# Design review: a minibinder against a bacterial purine nucleoside phosphorylase

The target was a bacterial purine nucleoside phosphorylase, and the binder was a 69-residue miniprotein. Nothing was tested in an assay, and all structures and binding outcomes here are model predictions.

Target sequence: MKTAMRMLSKTDFIIPDWPAPANVKAIQTTRNGGFSVAPYHSLNLGEHVQDDALSVTKNRQLLRQYLPSEPVWLNQVHGIEVIDAAISPCLEDADASFSTHKNVVCVTMTADCLPVLLCNQEGTAVAAIHAGWRSLCDGVIEATIKTLGMQSSDLMAWLGPAIGPKAFEVGHEVLLAFMTQDTQAEQAFSPVGNKWLADLYLIARQRLNKQGITKIYGGGECTYHNSDQYFSFRRDGITGRMATMIWFE

Starting design: DDDDDDDDDDDSKEAKRKFKDMLMEFLREQEKKHEEGGDDDDDDDDDYPFTAEQFDRMKEIILYLAKRL

Predicted starting complex, target first:
Amino acid sequence: MKTAMRMLSKTDFIIPDWPAPANVKAIQTTRNGGFSVAPYHSLNLGEHVQDDALSVTKNRQLLRQYLPSEPVWLNQVHGIEVIDAAISPCLEDADASFSTHKNVVCVTMTADCLPVLLCNQEGTAVAAIHAGWRSLCDGVIEATIKTLGMQSSDLMAWLGPAIGPKAFEVGHEVLLAFMTQDTQAEQAFSPVGNKWLADLYLIARQRLNKQGITKIYGGGECTYHNSDQYFSFRRDGITGRMATMIWFE
Amino acid sequence: DDDDDDDDDDDSKEAKRKFKDMLMEFLREQEKKHEEGGDDDDDDDDDYPFTAEQFDRMKEIILYLAKRL
């Protein structure tokens, strides 16, 4: 049986528009192009969201055709642990991974949380980061940059689709968690009724800038509002997961 | 304050007071949770395990926000 008989369309995934070296490759999936049925219609890549396991396997096999190796899937726990994807087994508890080895696919899965990709100018290191608000607040971006151990001026970042600032309603605890660390974070919050609208993209830009990374690309999407393209947990509750992947050749 | 602008100022003062009251009530709730210990793994769950230093700073942050708003 030939799984290669079915292919993803150009509109089923996103290639980051950033000035990465030519040997650095990255793919952002959408919700489209897979085998899953509602409420996971259709390219669900998450094994832990109660979708049919055969559908997820088929979806991952579809995706695999575009990758040099199996992604090093994480067990994301909203922490700041960063693993070396070249030597770590799949499903380690972590919210970020990096590689300095060719053809090792770093990955994060999301449905509203912010995916962040990093690479260096030489194309010799890559990272993928799951930046939900807790991990972002606790320093997962900072931990990943520290683990890479490279000059920040040599790094660039791409911000993948997340829940946008016109949809991400959060409570006072989220605002206060960020502001008790850095009052500049107030700029990323707007009051709405008894809650706040939070801008994950602006918070991530602030933290990347503080680490010395000024080459920041992407952002501006909203997974909640664009239901044709994105899974969103905040919108749908029971739904699938997208993947954000990076490797170098 | 019987000037024509007092109604707008009174509405703004009342809104700031209500917002400050909400933040102070939230602080008291978080202090209770901190004493009891809380944990949260869900994407949409708003619980966050504040450190003791963060609790010390929350009152200052709340007062700062109330003055700005």

The starting design had two helices joined by an aspartate-rich loop. From the first helix, F19, L23 and F26 gathered around the target's H172. In the loop, Y48 lay against target W133 and hydrogen-bonded to target D138, while F50 rested on target E173, L176 and A177. The second helix ran past target L176, M179 and T180, and its R68 formed a salt bridge with target E186.

1. F19M was predicted to bind better and became the running best. In the first helix, phenylalanine had touched target H172 and W196. Methionine kept both and also reached N194, perhaps because a flexible chain follows this uneven surface more closely than a rigid ring.

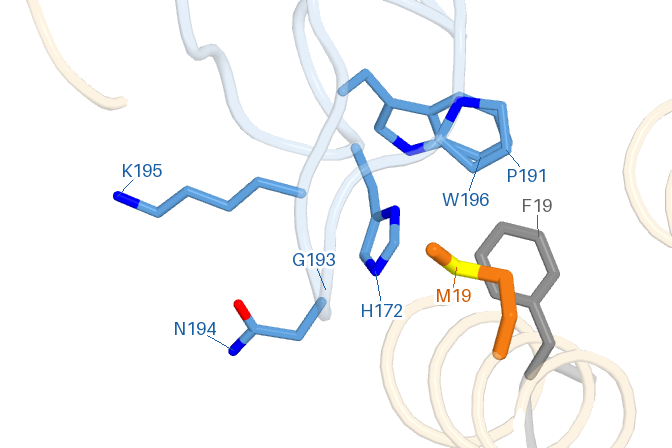
F19M near target H172, N194 and W196, with the old side chain in gray, the new one in orange and target residues in blue. Only one of the repeated predictions is pictured each time, with dashes for its possible hydrogen bonds; the text counts only contacts that most of the models share.

2. D44T + F50M + I61L was predicted to bind worse and was dropped. Loop position 44 lost its backbone hydrogen bond to target R134, and M50 gave up phenylalanine's hold on target E173, L176 and A177. L61 kept isoleucine's partners. The loop changes looked the likelier cause, though this mutant could not separate the three.

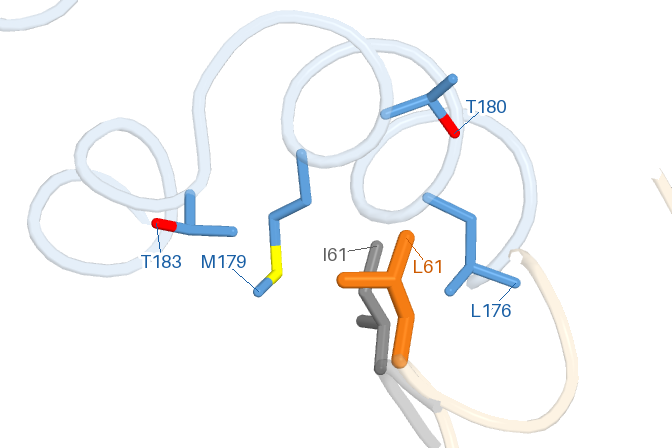
I61L beside target L176, M179, T180 and T183.

3. F26V was predicted to bind far worse and was not kept. The ring had covered target H172, E173 and L176 from the first helix. With valine, the binder could not be placed reliably, suggesting that this version of the design depended on the larger side chain.

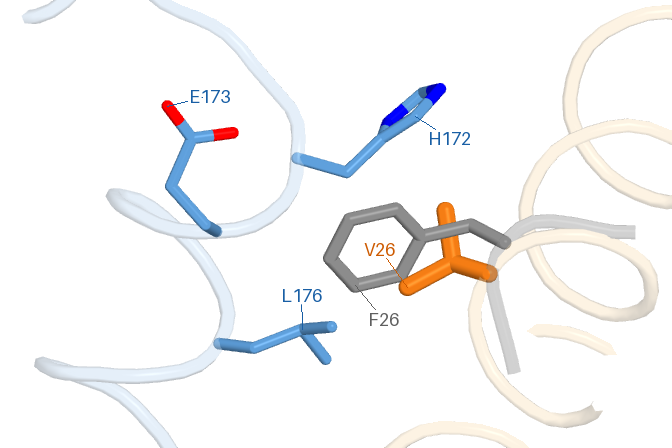
F26V with target H172, E173 and L176.

4. D47S left predicted binding about the same, and the running best stood. Both residues hydrogen-bonded to target R134 through the loop backbone, which may explain why removing the charge mattered little.

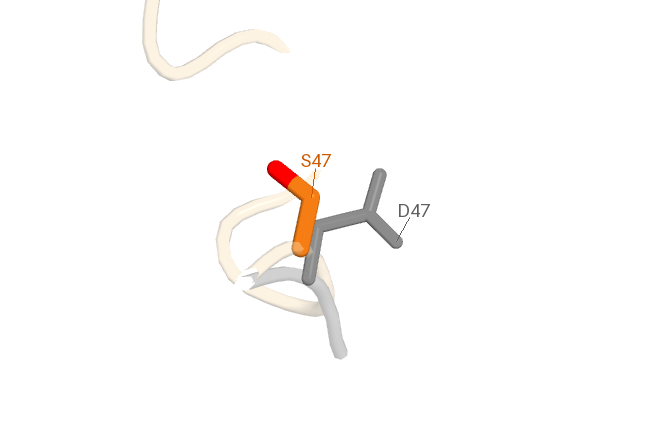
D47S, with no target residue near enough to be drawn.

5. L23M also made no real difference to predicted binding and was not adopted. Methionine lay against target H172 and W196 just as leucine had, so this first-helix site seemed to accept either medium-sized hydrophobic chain.

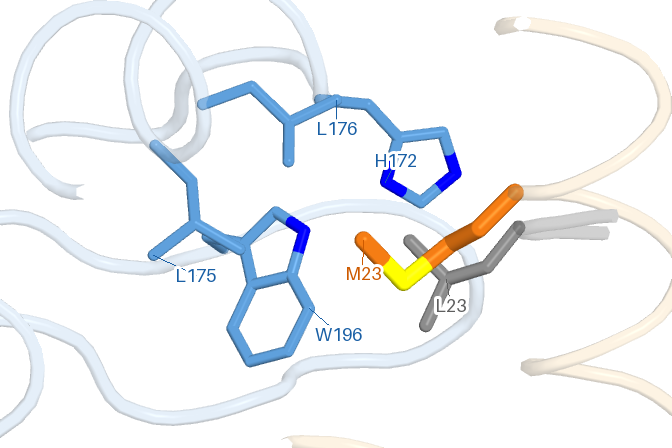
L23M among target H172, L175, L176 and W196.

6. Q30N + D40A + Y64F was predicted to bind far worse and was discarded. No dependable binding mode emerged. Binder Q30 and D40 had made no lasting target contact, whereas Y64, in the second helix, had touched target M179 and hydrogen-bonded to E186. Phenylalanine lacks the hydroxyl for that bond, a plausible cost, but the other changes could have contributed.

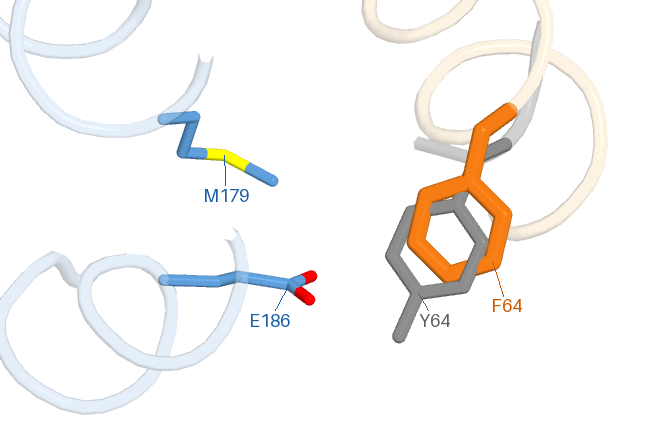
Y64F next to target M179 and E186.

7. M22Q was predicted to bind better and joined F19M in the running best. Glutamine touched target N194 as methionine had, and nearby on the first helix, M19 gained target P191. An amide may suit a polar neighbour such as asparagine, but no new hydrogen bond appeared to confirm this.

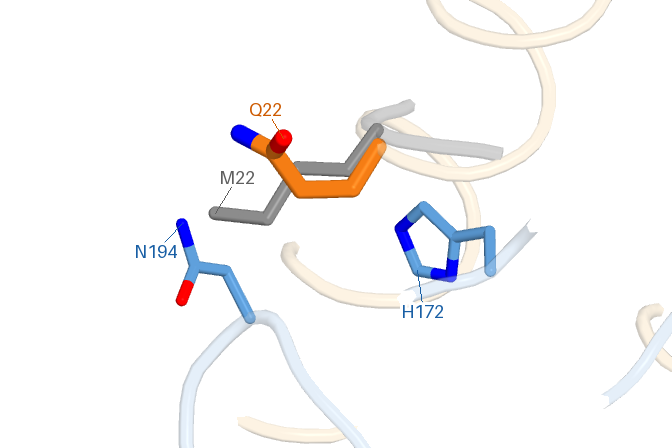
M22Q near target H172 and N194.

8. A15Y + D45P + L65V was predicted to bind better, and all three changes were carried forward. Where alanine had made no steady contact, Y15 reached target P191 and G193 and hydrogen-bonded to the G193 backbone. P45 formed a backbone bond to target R134 that D45 had no longer been holding. Position 65 moved from target M179 and E186 to the more hydrophobic L175 and W196, and binder L69 settled on target P191 and W196. M19 and I61 lost some contacts, and no single change could be credited.

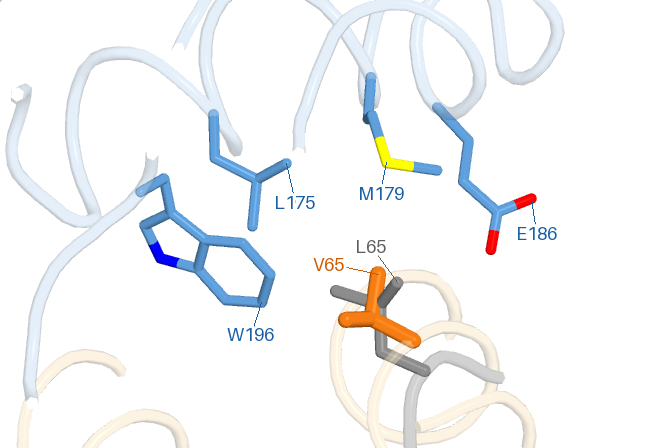
L65V among target L175, M179, E186 and W196.

9. F50L was predicted to bind far worse and was rejected. Leucine held none of the ring's contacts with target E173, L176 and A177, and binder Y15 lost its bond to target G193. Methionine had also let go here in mutant 2, so the loop probably needed the reach and broad face of phenylalanine.

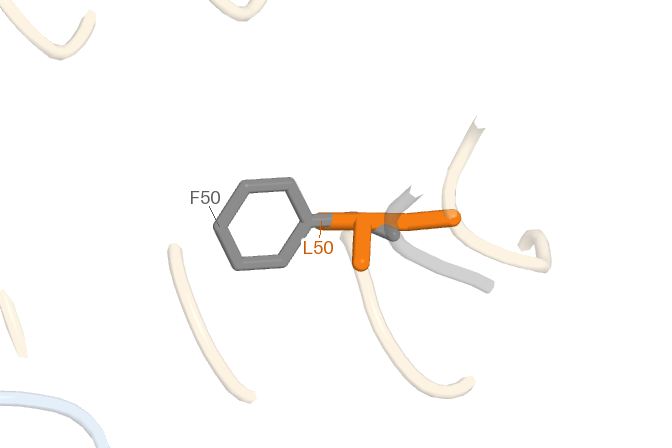
F50L, with the old binder laid onto the new pose and no target residue close enough to draw.

10. L23Y was predicted to bind far worse and went no further. Leucine had sat against target H172 and W196, while the tyrosine mutant had no trustworthy placement. A bulky, rigid ring may not fit where leucine and methionine did.

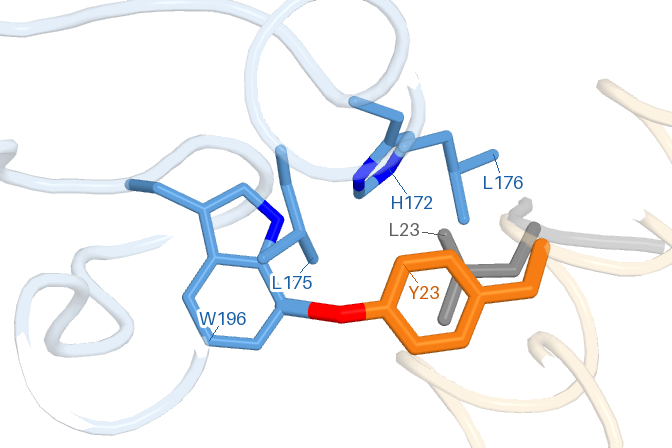
L23Y with target H172, L175, L176 and W196.

11. Q54Y was predicted to bind far worse, so glutamine stayed. From the second helix, it had hydrogen-bonded to target T180 and the A177 backbone. Tyrosine only grazed T180, and the binder's loop lost contacts at D47, Y48 and F50. The ring probably disturbed the seating of the loop as well as removing the amide's bonds.

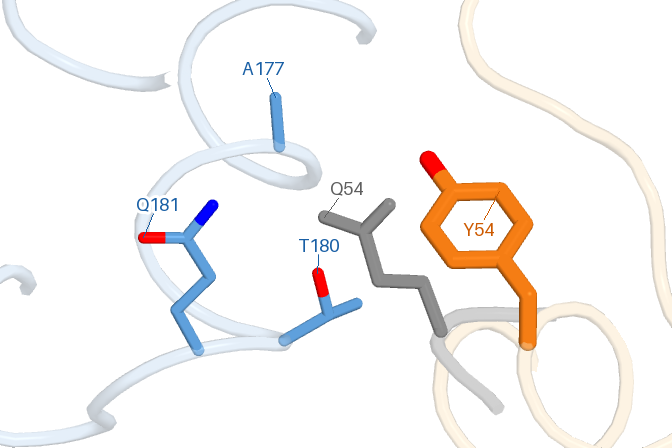
Q54Y beside target A177, T180 and Q181.

12. L23K was predicted to bind far worse and was set aside. Leucine's contacts with target H172 and W196 gave way to an uncertain binding mode. Lysine is flexible like the tolerated methionine, so its charge, close to hydrophobic target residues, was the likely problem.

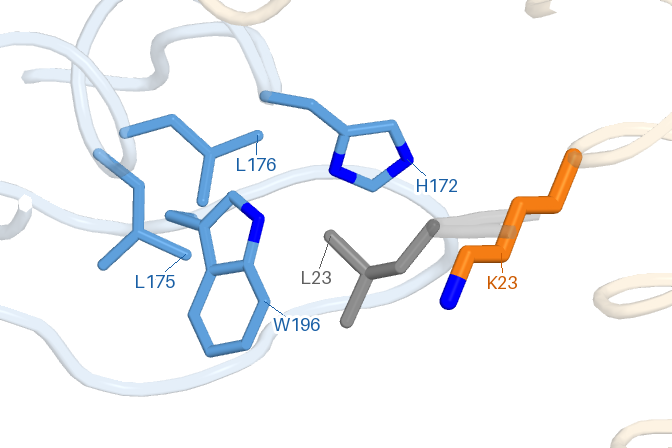
L23K laid onto the earlier design's pose, near target H172, L175, L176 and W196.

13. Y64V was predicted to bind worse and was not retained. Tyrosine had lain against target M179 and E186 and hydrogen-bonded to the latter. Valine only brushed E186, apparently too short to cover the methionine and with no hydroxyl to offer the carboxylate.

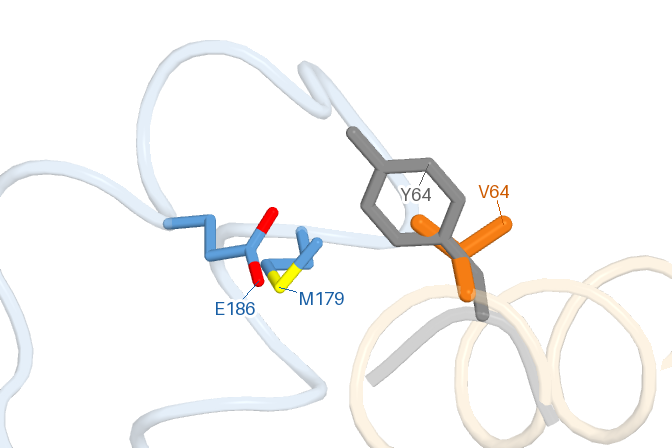
Y64V with target M179 and E186.

14. F26V, repeated on the current running best, was predicted to bind better and was kept. Valine retained all the ring's partners, target H172, E173 and L176. Binder M19 regained target H172, Q22 hydrogen-bonded to it, and L23 traded target W196 for L176, although Y15 and Q54 each lost a contact. The smaller residue may have let the first helix settle around H172. Since mutant 3, the binder had acquired A15Y + M22Q + D45P + L65V, which presumably supplied enough support to make the ring unnecessary.

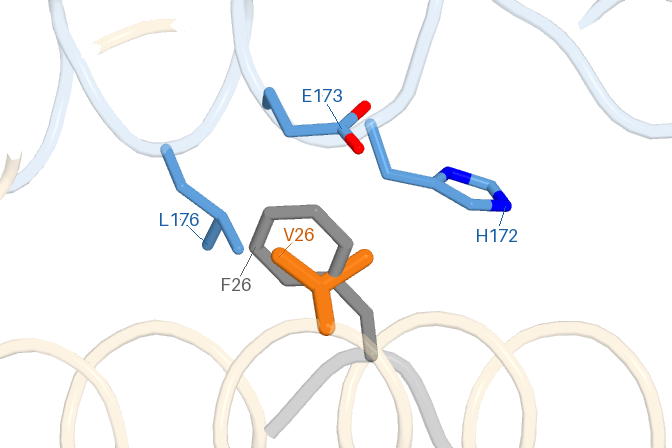
F26V against target H172, E173 and L176.

15. V65H was predicted to bind far worse and was abandoned. Valine had nestled against target L175, M179 and W196, and with histidine no convincing complex was obtained. A polar ring probably suited this hydrophobic patch less well than valine or the original leucine.

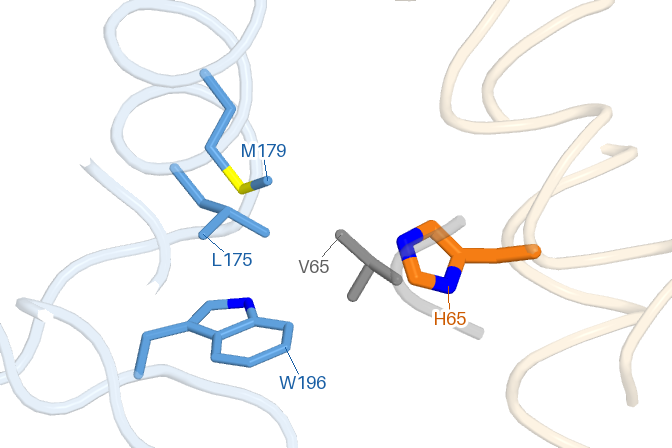
V65H laid onto the earlier design's pose, with target L175, M179 and W196.

16. P45A was predicted to bind worse, and proline remained. Alanine kept the backbone hydrogen bond to target R134 but lost the one to W133. Binder V26 and V65 each lost a contact, while Q54 regained its hydrogen bonds. Proline's restricted backbone may have held the loop in a favourable shape.

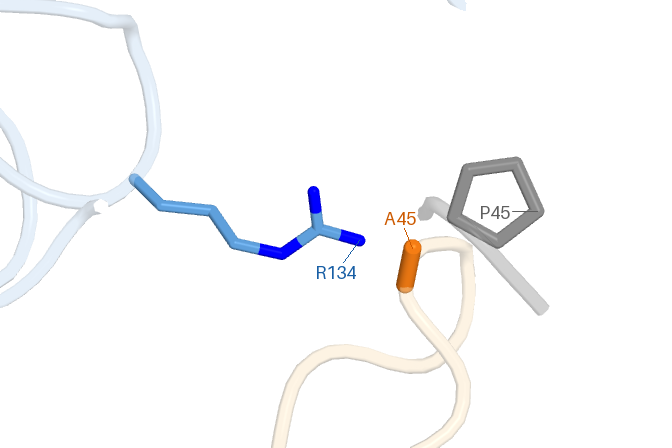
P45A near target R134, with the old binder laid onto the new pose.

The overall best was mutant 14, carrying A15Y + F19M + M22Q + F26V + D45P + L65V. It was predicted to bind far better than the start, with a confidently modelled interface.

Final design: DDDDDDDDDDDSKEYKRKMKDQLMEVLREQEKKHEEGGDDDDDDPDDYPFTAEQFDRMKEIILYVAKRL

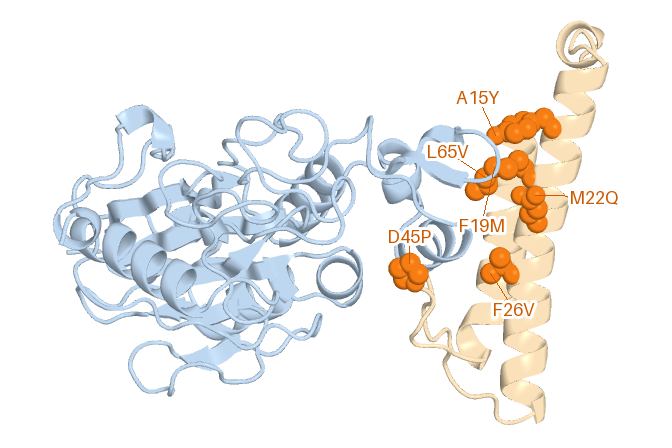
The whole final complex, with the target in pale blue, the binder in pale orange and side chains that differ from the start as orange spheres.

For this target, the predictions favored a binder that grips the helix running from H172 to T180 and is anchored on either side. Around target H172, they favored methionine at binder position 19, glutamine at 22 and a medium hydrophobic residue at 23. Valine at 26 was preferred only after other changes were in place. In the loop, they favored proline at 45 by target W133 and R134, and phenylalanine at 50 over target E173, L176 and A177. On the second helix, they favored tyrosine at 64 facing target M179 and E186, and an aliphatic residue at 65 for target L175, M179 and W196. Binder Y15 arrived only as part of a group, and Y48 and R68 held their contacts but were never varied.

The predictions disfavored tyrosine or lysine at binder position 23, leucine at 50, tyrosine at 54, valine at 64, histidine at 65 and alanine at 45. They also favored judging each change in its current background, since F26V gave opposite outcomes in two closely related designs.